# Fitting a minibinder to a BolA protein, one side chain at a time

A phenylalanine sat on a loop of the target, a bacterial BolA family transcriptional regulator, offering a flat, oily ring to any approaching partner. The rest of the binding site spread across strands, a helix and neighboring loops. The structures and binding outcomes described here were all computed, with no affinity measurements behind them.

The target sequence: MSAQLIKELIESTLENSQVYVKDFTGSGDHLEINVVWPGFEGMSRVKQHQKVYGIVTHLVGDGRPVHALSMKTWTQNPEALASPSDAYYG

The starting 72-residue minibinder: QSFGMTKEEMKEYAEEYAEVATEDYGQEGLREEVVEEAEKAVDEIIAEYGEEMAAPNIVMRYFDAVVKRVLN

The binder's first helix lay against the target's helix around Val46, while its third helix and the loop residues Phe3 and Ala55 met the target strand running from Ala68. Each mutant was compared with the reference, meaning the best design up to that point.

## 1. Proline 56 to valine

Replacing proline 56 with valine improved predicted binding. At the start of the binder's third helix, proline had rested against target Ser70 and Met71. Valine touched target His49 and Met71 and made a backbone hydrogen bond with Leu69, while binder Asn57 gained hydrogen bonds to the backbone of target His67 and Leu69.

Proline has no amide hydrogen and restricts the chain, so removing it plausibly let the backbones pair better. This mutant became the reference.

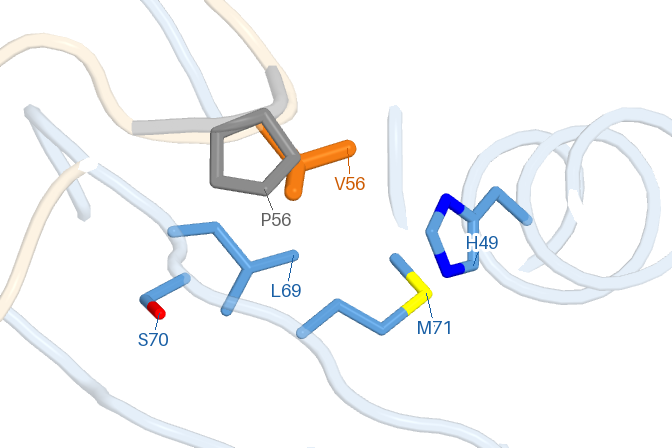
Proline 56 (gray) to valine (orange), with target His49, Leu69, Ser70 and Met71 in blue. In every panel, a dashed line is a polar contact in that particular model; the description keeps to bonds found in a majority of the models.

## 2. Glutamate 19 to lysine

The glutamate 19 to lysine mutant, set against the reference, was modelled as an equivalent binder. Neither side chain made lasting contact with the target from this spot on the first helix, which probably explained why reversing the charge mattered so little. Glutamate stayed.

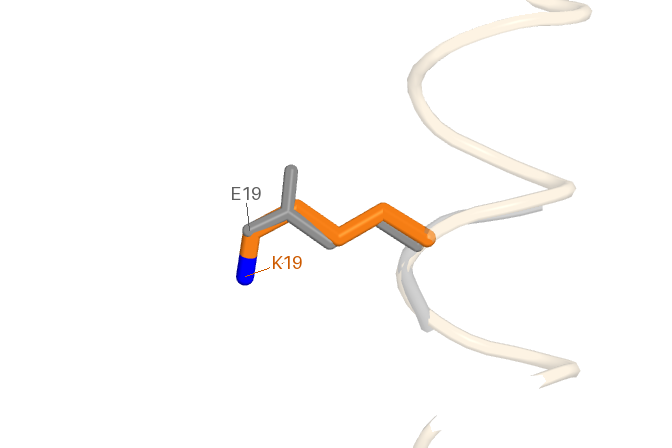
Glutamate 19 to lysine, with no target residue near enough to show.

## 3. Valine 20 to methionine

With valine 20 changed to methionine, the mutant was expected to fall short of the reference. Valine, on the first helix, sat against target Val46 and Lys47, and methionine also reached Gln50. The longer, more flexible chain may have fitted awkwardly where a compact one sufficed, and it was dropped.

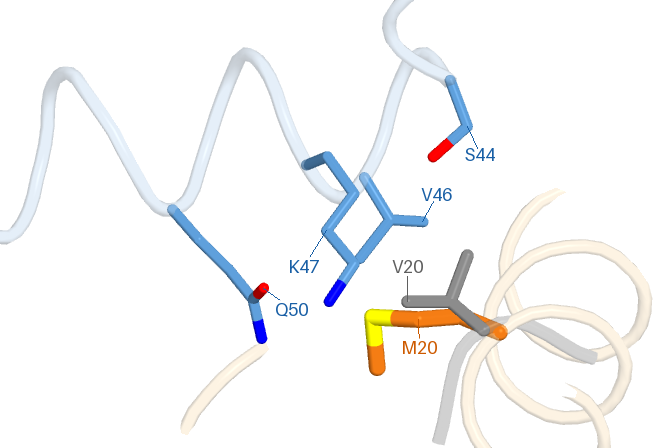
Valine 20 to methionine, beside target Ser44, Val46, Lys47 and Gln50.

## 4. Aspartate 24 to alanine

Changing aspartate 24 to alanine left predicted affinity about the same. This first-helix position lost its salt bridge to target Lys47, but binder Glu23 formed one instead, which likely compensated. The reference was unchanged.

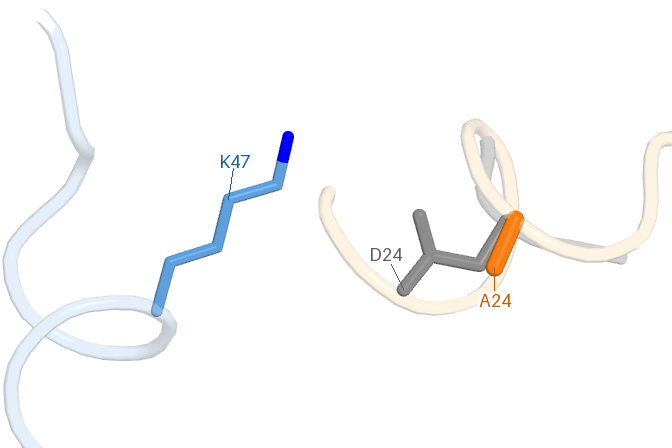
Aspartate 24 to alanine, near target Lys47.

## 5. Tyrosine 17 to leucine

Replacing tyrosine 17 with leucine sharply worsened predicted binding. Both residues leaned on target Val46 from the first helix, and the only contact lost was between binder Val56 and target His49. That hardly explained so large a drop, though a flat ring may have filled the space better than a branched chain. Tyrosine stayed.

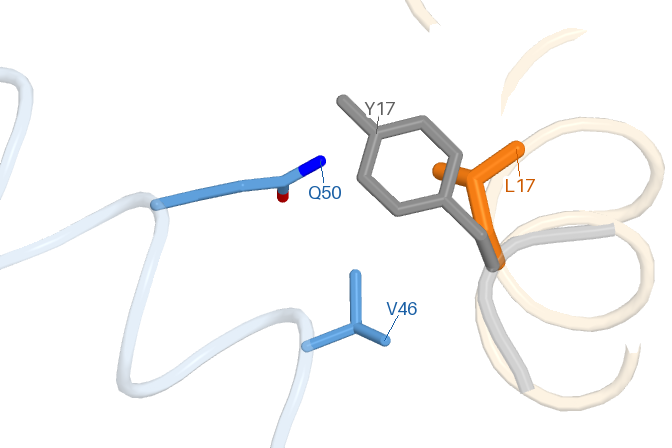
Tyrosine 17 to leucine, with target Val46 and Gln50.

## 6. Phenylalanine 3 to isoleucine

The phenylalanine 3 to isoleucine mutant was computed to bind about as well as the reference. From the binder's opening loop, the ring had covered target Phe24, His30, Leu31, Glu32, Ala68 and Ser70.

Isoleucine gave up Glu32 and a backbone hydrogen bond to Ser70, and binder Val56 slipped off target His49. Hydrophobic cover of the remaining patch apparently sufficed, but the replacement was not kept.

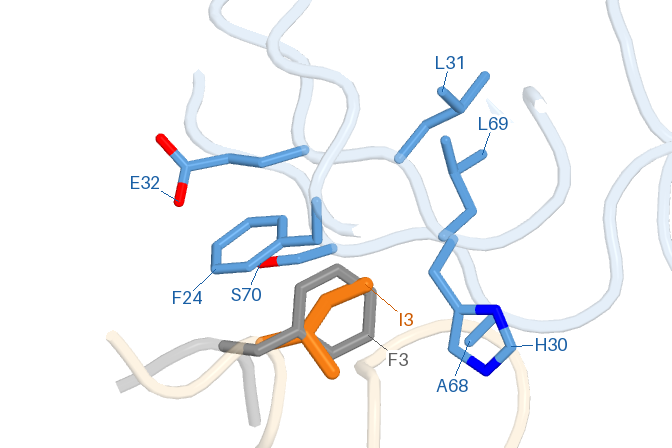
Phenylalanine 3 to isoleucine, among target Phe24, His30, Leu31, Glu32, Ala68 and Ser70.

## 7. Phenylalanine 3 to leucine

With phenylalanine 3 changed to leucine, the mutant was expected to match the reference. Leucine touched only target Phe24, His30 and Ser70 but preserved the backbone hydrogen bond, and binder Val56 gained contact with Ser70 too. A smaller oily footprint again seemed adequate, and the reference stood.

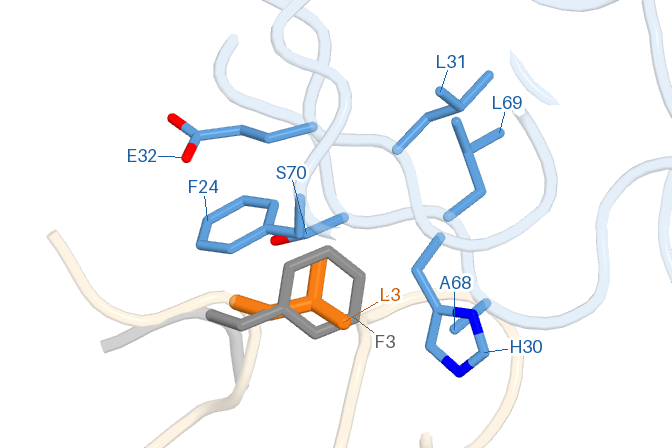
Phenylalanine 3 to leucine, with target Phe24, His30, Ser70 and their neighbors.

## 8. Tyrosine 17 to phenylalanine

Changing tyrosine 17 to phenylalanine did not appreciably alter predicted affinity. The ring still lay on target Val46 without its hydroxyl. Alongside the leucine result, this suggested that the aromatic ring was the useful part. The reference kept tyrosine.

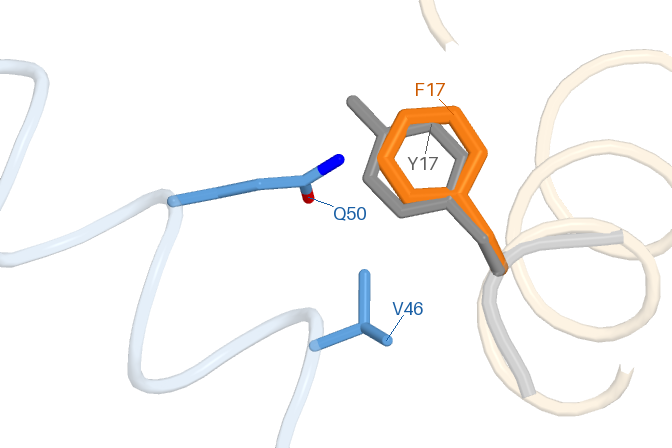
Tyrosine 17 to phenylalanine, beside target Val46 and Gln50.

## 9. Alanine 55 to valine

When alanine 55 was replaced with valine, predicted binding held. In the loop before the third helix, alanine had touched target Ala68 and Leu69. Valine added Ser70, while binder Asn57 lost its backbone pairing with Leu69. The gain and loss may have cancelled, and alanine stayed.

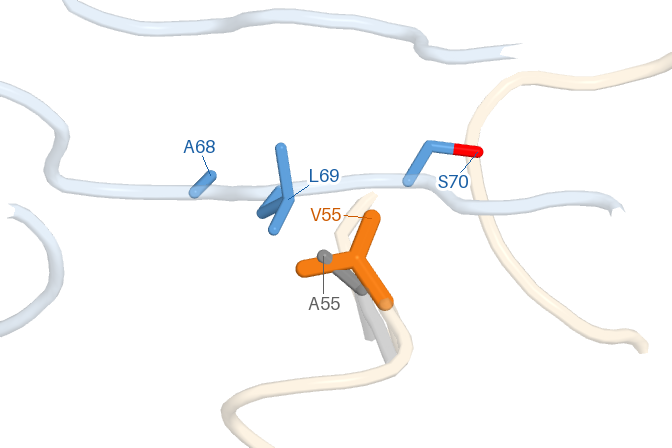
Alanine 55 to valine, against target Ala68, Leu69 and Ser70.

## 10. Alanine 55 to glutamine

The alanine 55 to glutamine mutant was modelled as a far weaker binder than the reference. Glutamine touched the same target residues as valine had, and binder Asn57 lost its hydrogen bond to target His67. Those contacts left the size of the drop unexplained. Possibly a long, polar side chain was costly to tuck against the strand without a hydrogen-bond partner. It was discarded.

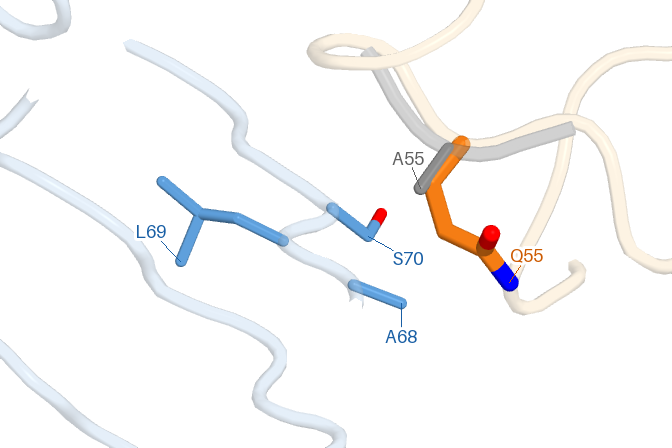
Alanine 55 to glutamine, against target Ala68, Leu69 and Ser70.

## 11. Asparagine 57 to tyrosine

With asparagine 57 changed to tyrosine, the mutant was expected to bind less well than the reference. From the third helix, tyrosine kept contact with target Tyr53, Val60 and Leu69 but left Ala68, and it traded hydrogen bonds with the backbone of His67 and Leu69 for bonding to that of Val60.

Binder Ala55 also lost its hold on the strand, and Val56 moved from target His49 to Ser70. The bulky ring probably unsettled this region more than new contacts, such as binder Tyr17 bonding to target Gln50, could repay. The reference stood.

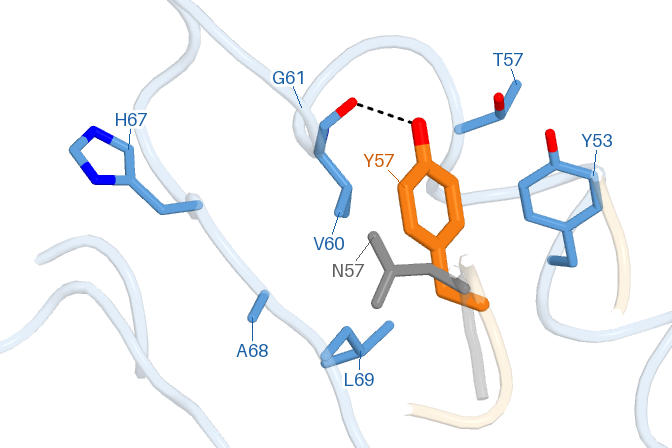
Asparagine 57 to tyrosine, among target Tyr53, Val60, His67, Ala68 and Leu69.

## 12. Tyrosine 17 to tryptophan

Changing tyrosine 17 to tryptophan left computed affinity roughly where it was. The larger ring system kept target Val46 and extended to Gln50. This supported the idea that the position needed an aromatic face, with little reward for extra size. Tyrosine remained.

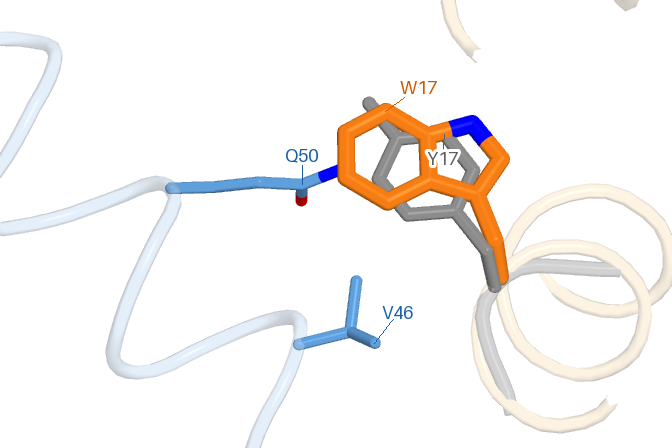
Tyrosine 17 to tryptophan, near target Val46 and Gln50.

## 13. Phenylalanine 3 to glutamine

Replacing phenylalanine 3 with glutamine made predicted binding much worse. The backbone hydrogen bond to target Ser70 survived, but packing shrank to Phe24 alone. Since isoleucine and leucine had been tolerated, the likely problem was the loss of hydrophobic cover over the target's strands. Phenylalanine stayed.

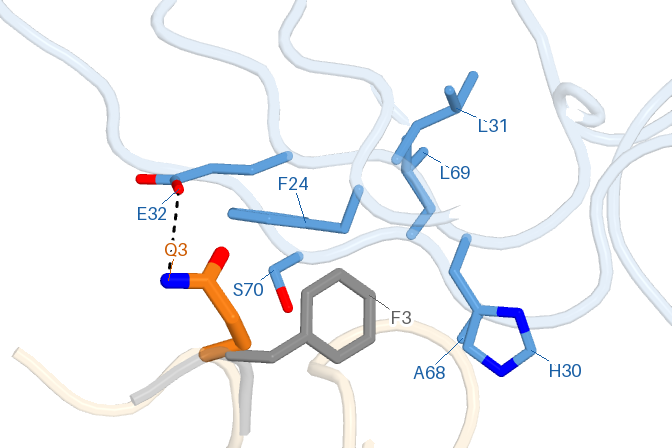
Phenylalanine 3 to glutamine, with target Phe24, His30, Ala68, Ser70 and their neighbors.

## 14. Valine 56 to methionine

The valine 56 to methionine mutant was predicted to be on a par with the reference. Methionine kept valine's contacts with target His49 and Met71 and its backbone bond to Leu69, although binder Asn57 stopped packing against Leu69. Either hydrophobic residue with an ordinary backbone seemed to serve, and valine was retained.

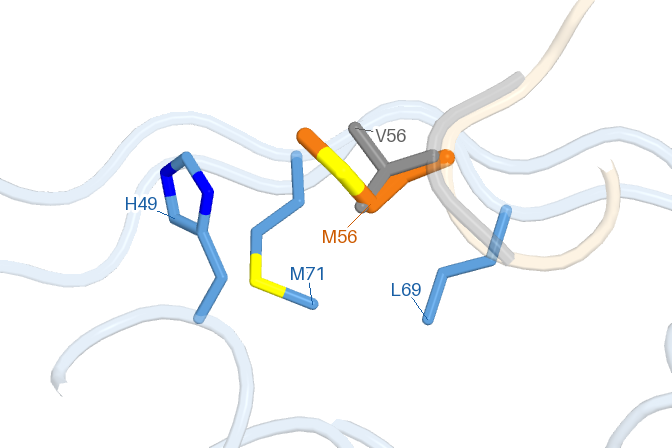
Valine 56 to methionine, beside target His49, Leu69 and Met71.

## 15. Asparagine 57 to serine

With asparagine 57 changed to serine, the mutant was expected to surpass the reference. Serine still touched target Tyr53 and Leu69 and kept the hydrogen bonds to the Leu69 backbone, but let go of Val60, His67 and Ala68. Binder Ala55 gained target Ser70, while binder Val56 lost its backbone bond to Leu69.

The contacts alone did not explain the gain. Perhaps a small hydroxyl satisfied the strand's backbone with less crowding. This mutant became the reference.

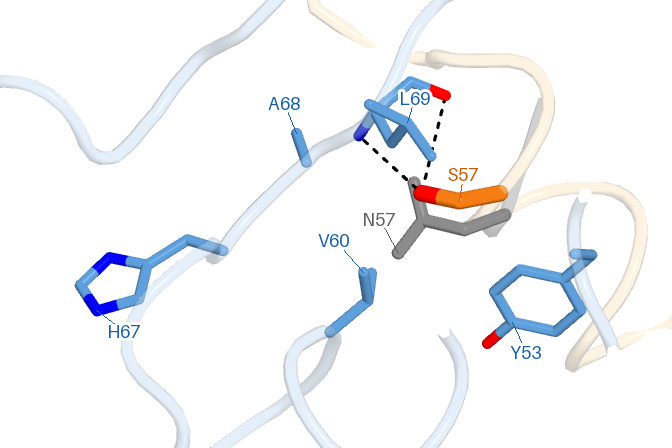
Asparagine 57 to serine, among target Tyr53, Val60, His67, Ala68 and Leu69.

## 16. Arginine 61 to tyrosine

Changing arginine 61 to tyrosine made no real difference to predicted affinity. Neither residue engaged the target consistently from this point on the third helix, so there was probably little to gain or lose. Arginine stayed.

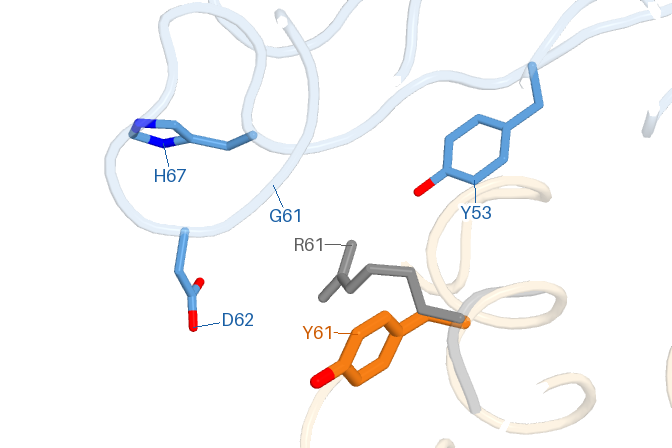
Arginine 61 to tyrosine, with target Tyr53, Gly61, Asp62 and His67.

## What the target favored

The best design carried proline 56 to valine and asparagine 57 to serine. It was predicted to bind far better than the starting design, with a confidently modelled interface.

The final sequence: QSFGMTKEEMKEYAEEYAEVATEDYGQEGLREEVVEEAEKAVDEIIAEYGEEMAAVSIVMRYFDAVVKRVLN

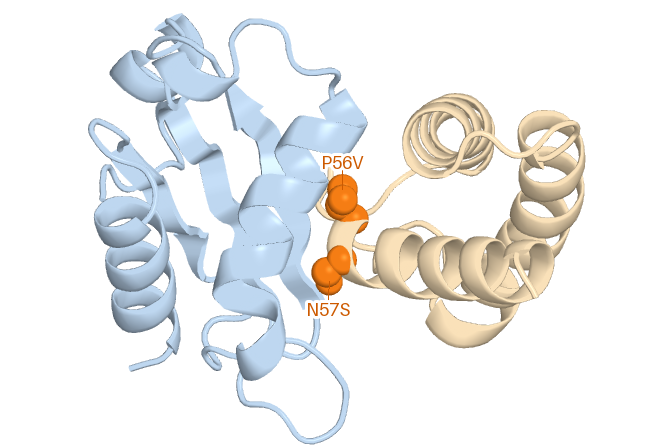
The final complex, with the target in pale blue, the binder in pale orange and the replaced side chains as orange spheres.

The predictions favored a close fit between the start of the binder's third helix and the target strand around Leu69. That meant a small nonpolar residue at binder position 55, valine or methionine in place of proline at 56, and a small hydrogen-bonding side chain at 57. They also favored a sizeable hydrophobic residue at binder position 3, against target Phe24 and the strands, and an aromatic ring at 17 with a compact valine at 20, against target Val46.

Binder Tyr13 and Met60 packed around target His49, binder Met53 touched target Phe24, and binder Glu16 paired with target Arg45, but their importance went untested. Binder positions 19, 24 and 61 tolerated the replacements tried.

The predictions argued against glutamine at binder position 3 or 55, leucine at 17, methionine at 20 and tyrosine at 57. Reaching more of the target was no guarantee of better predicted binding, which seemed to depend more on matching size and polarity to each patch.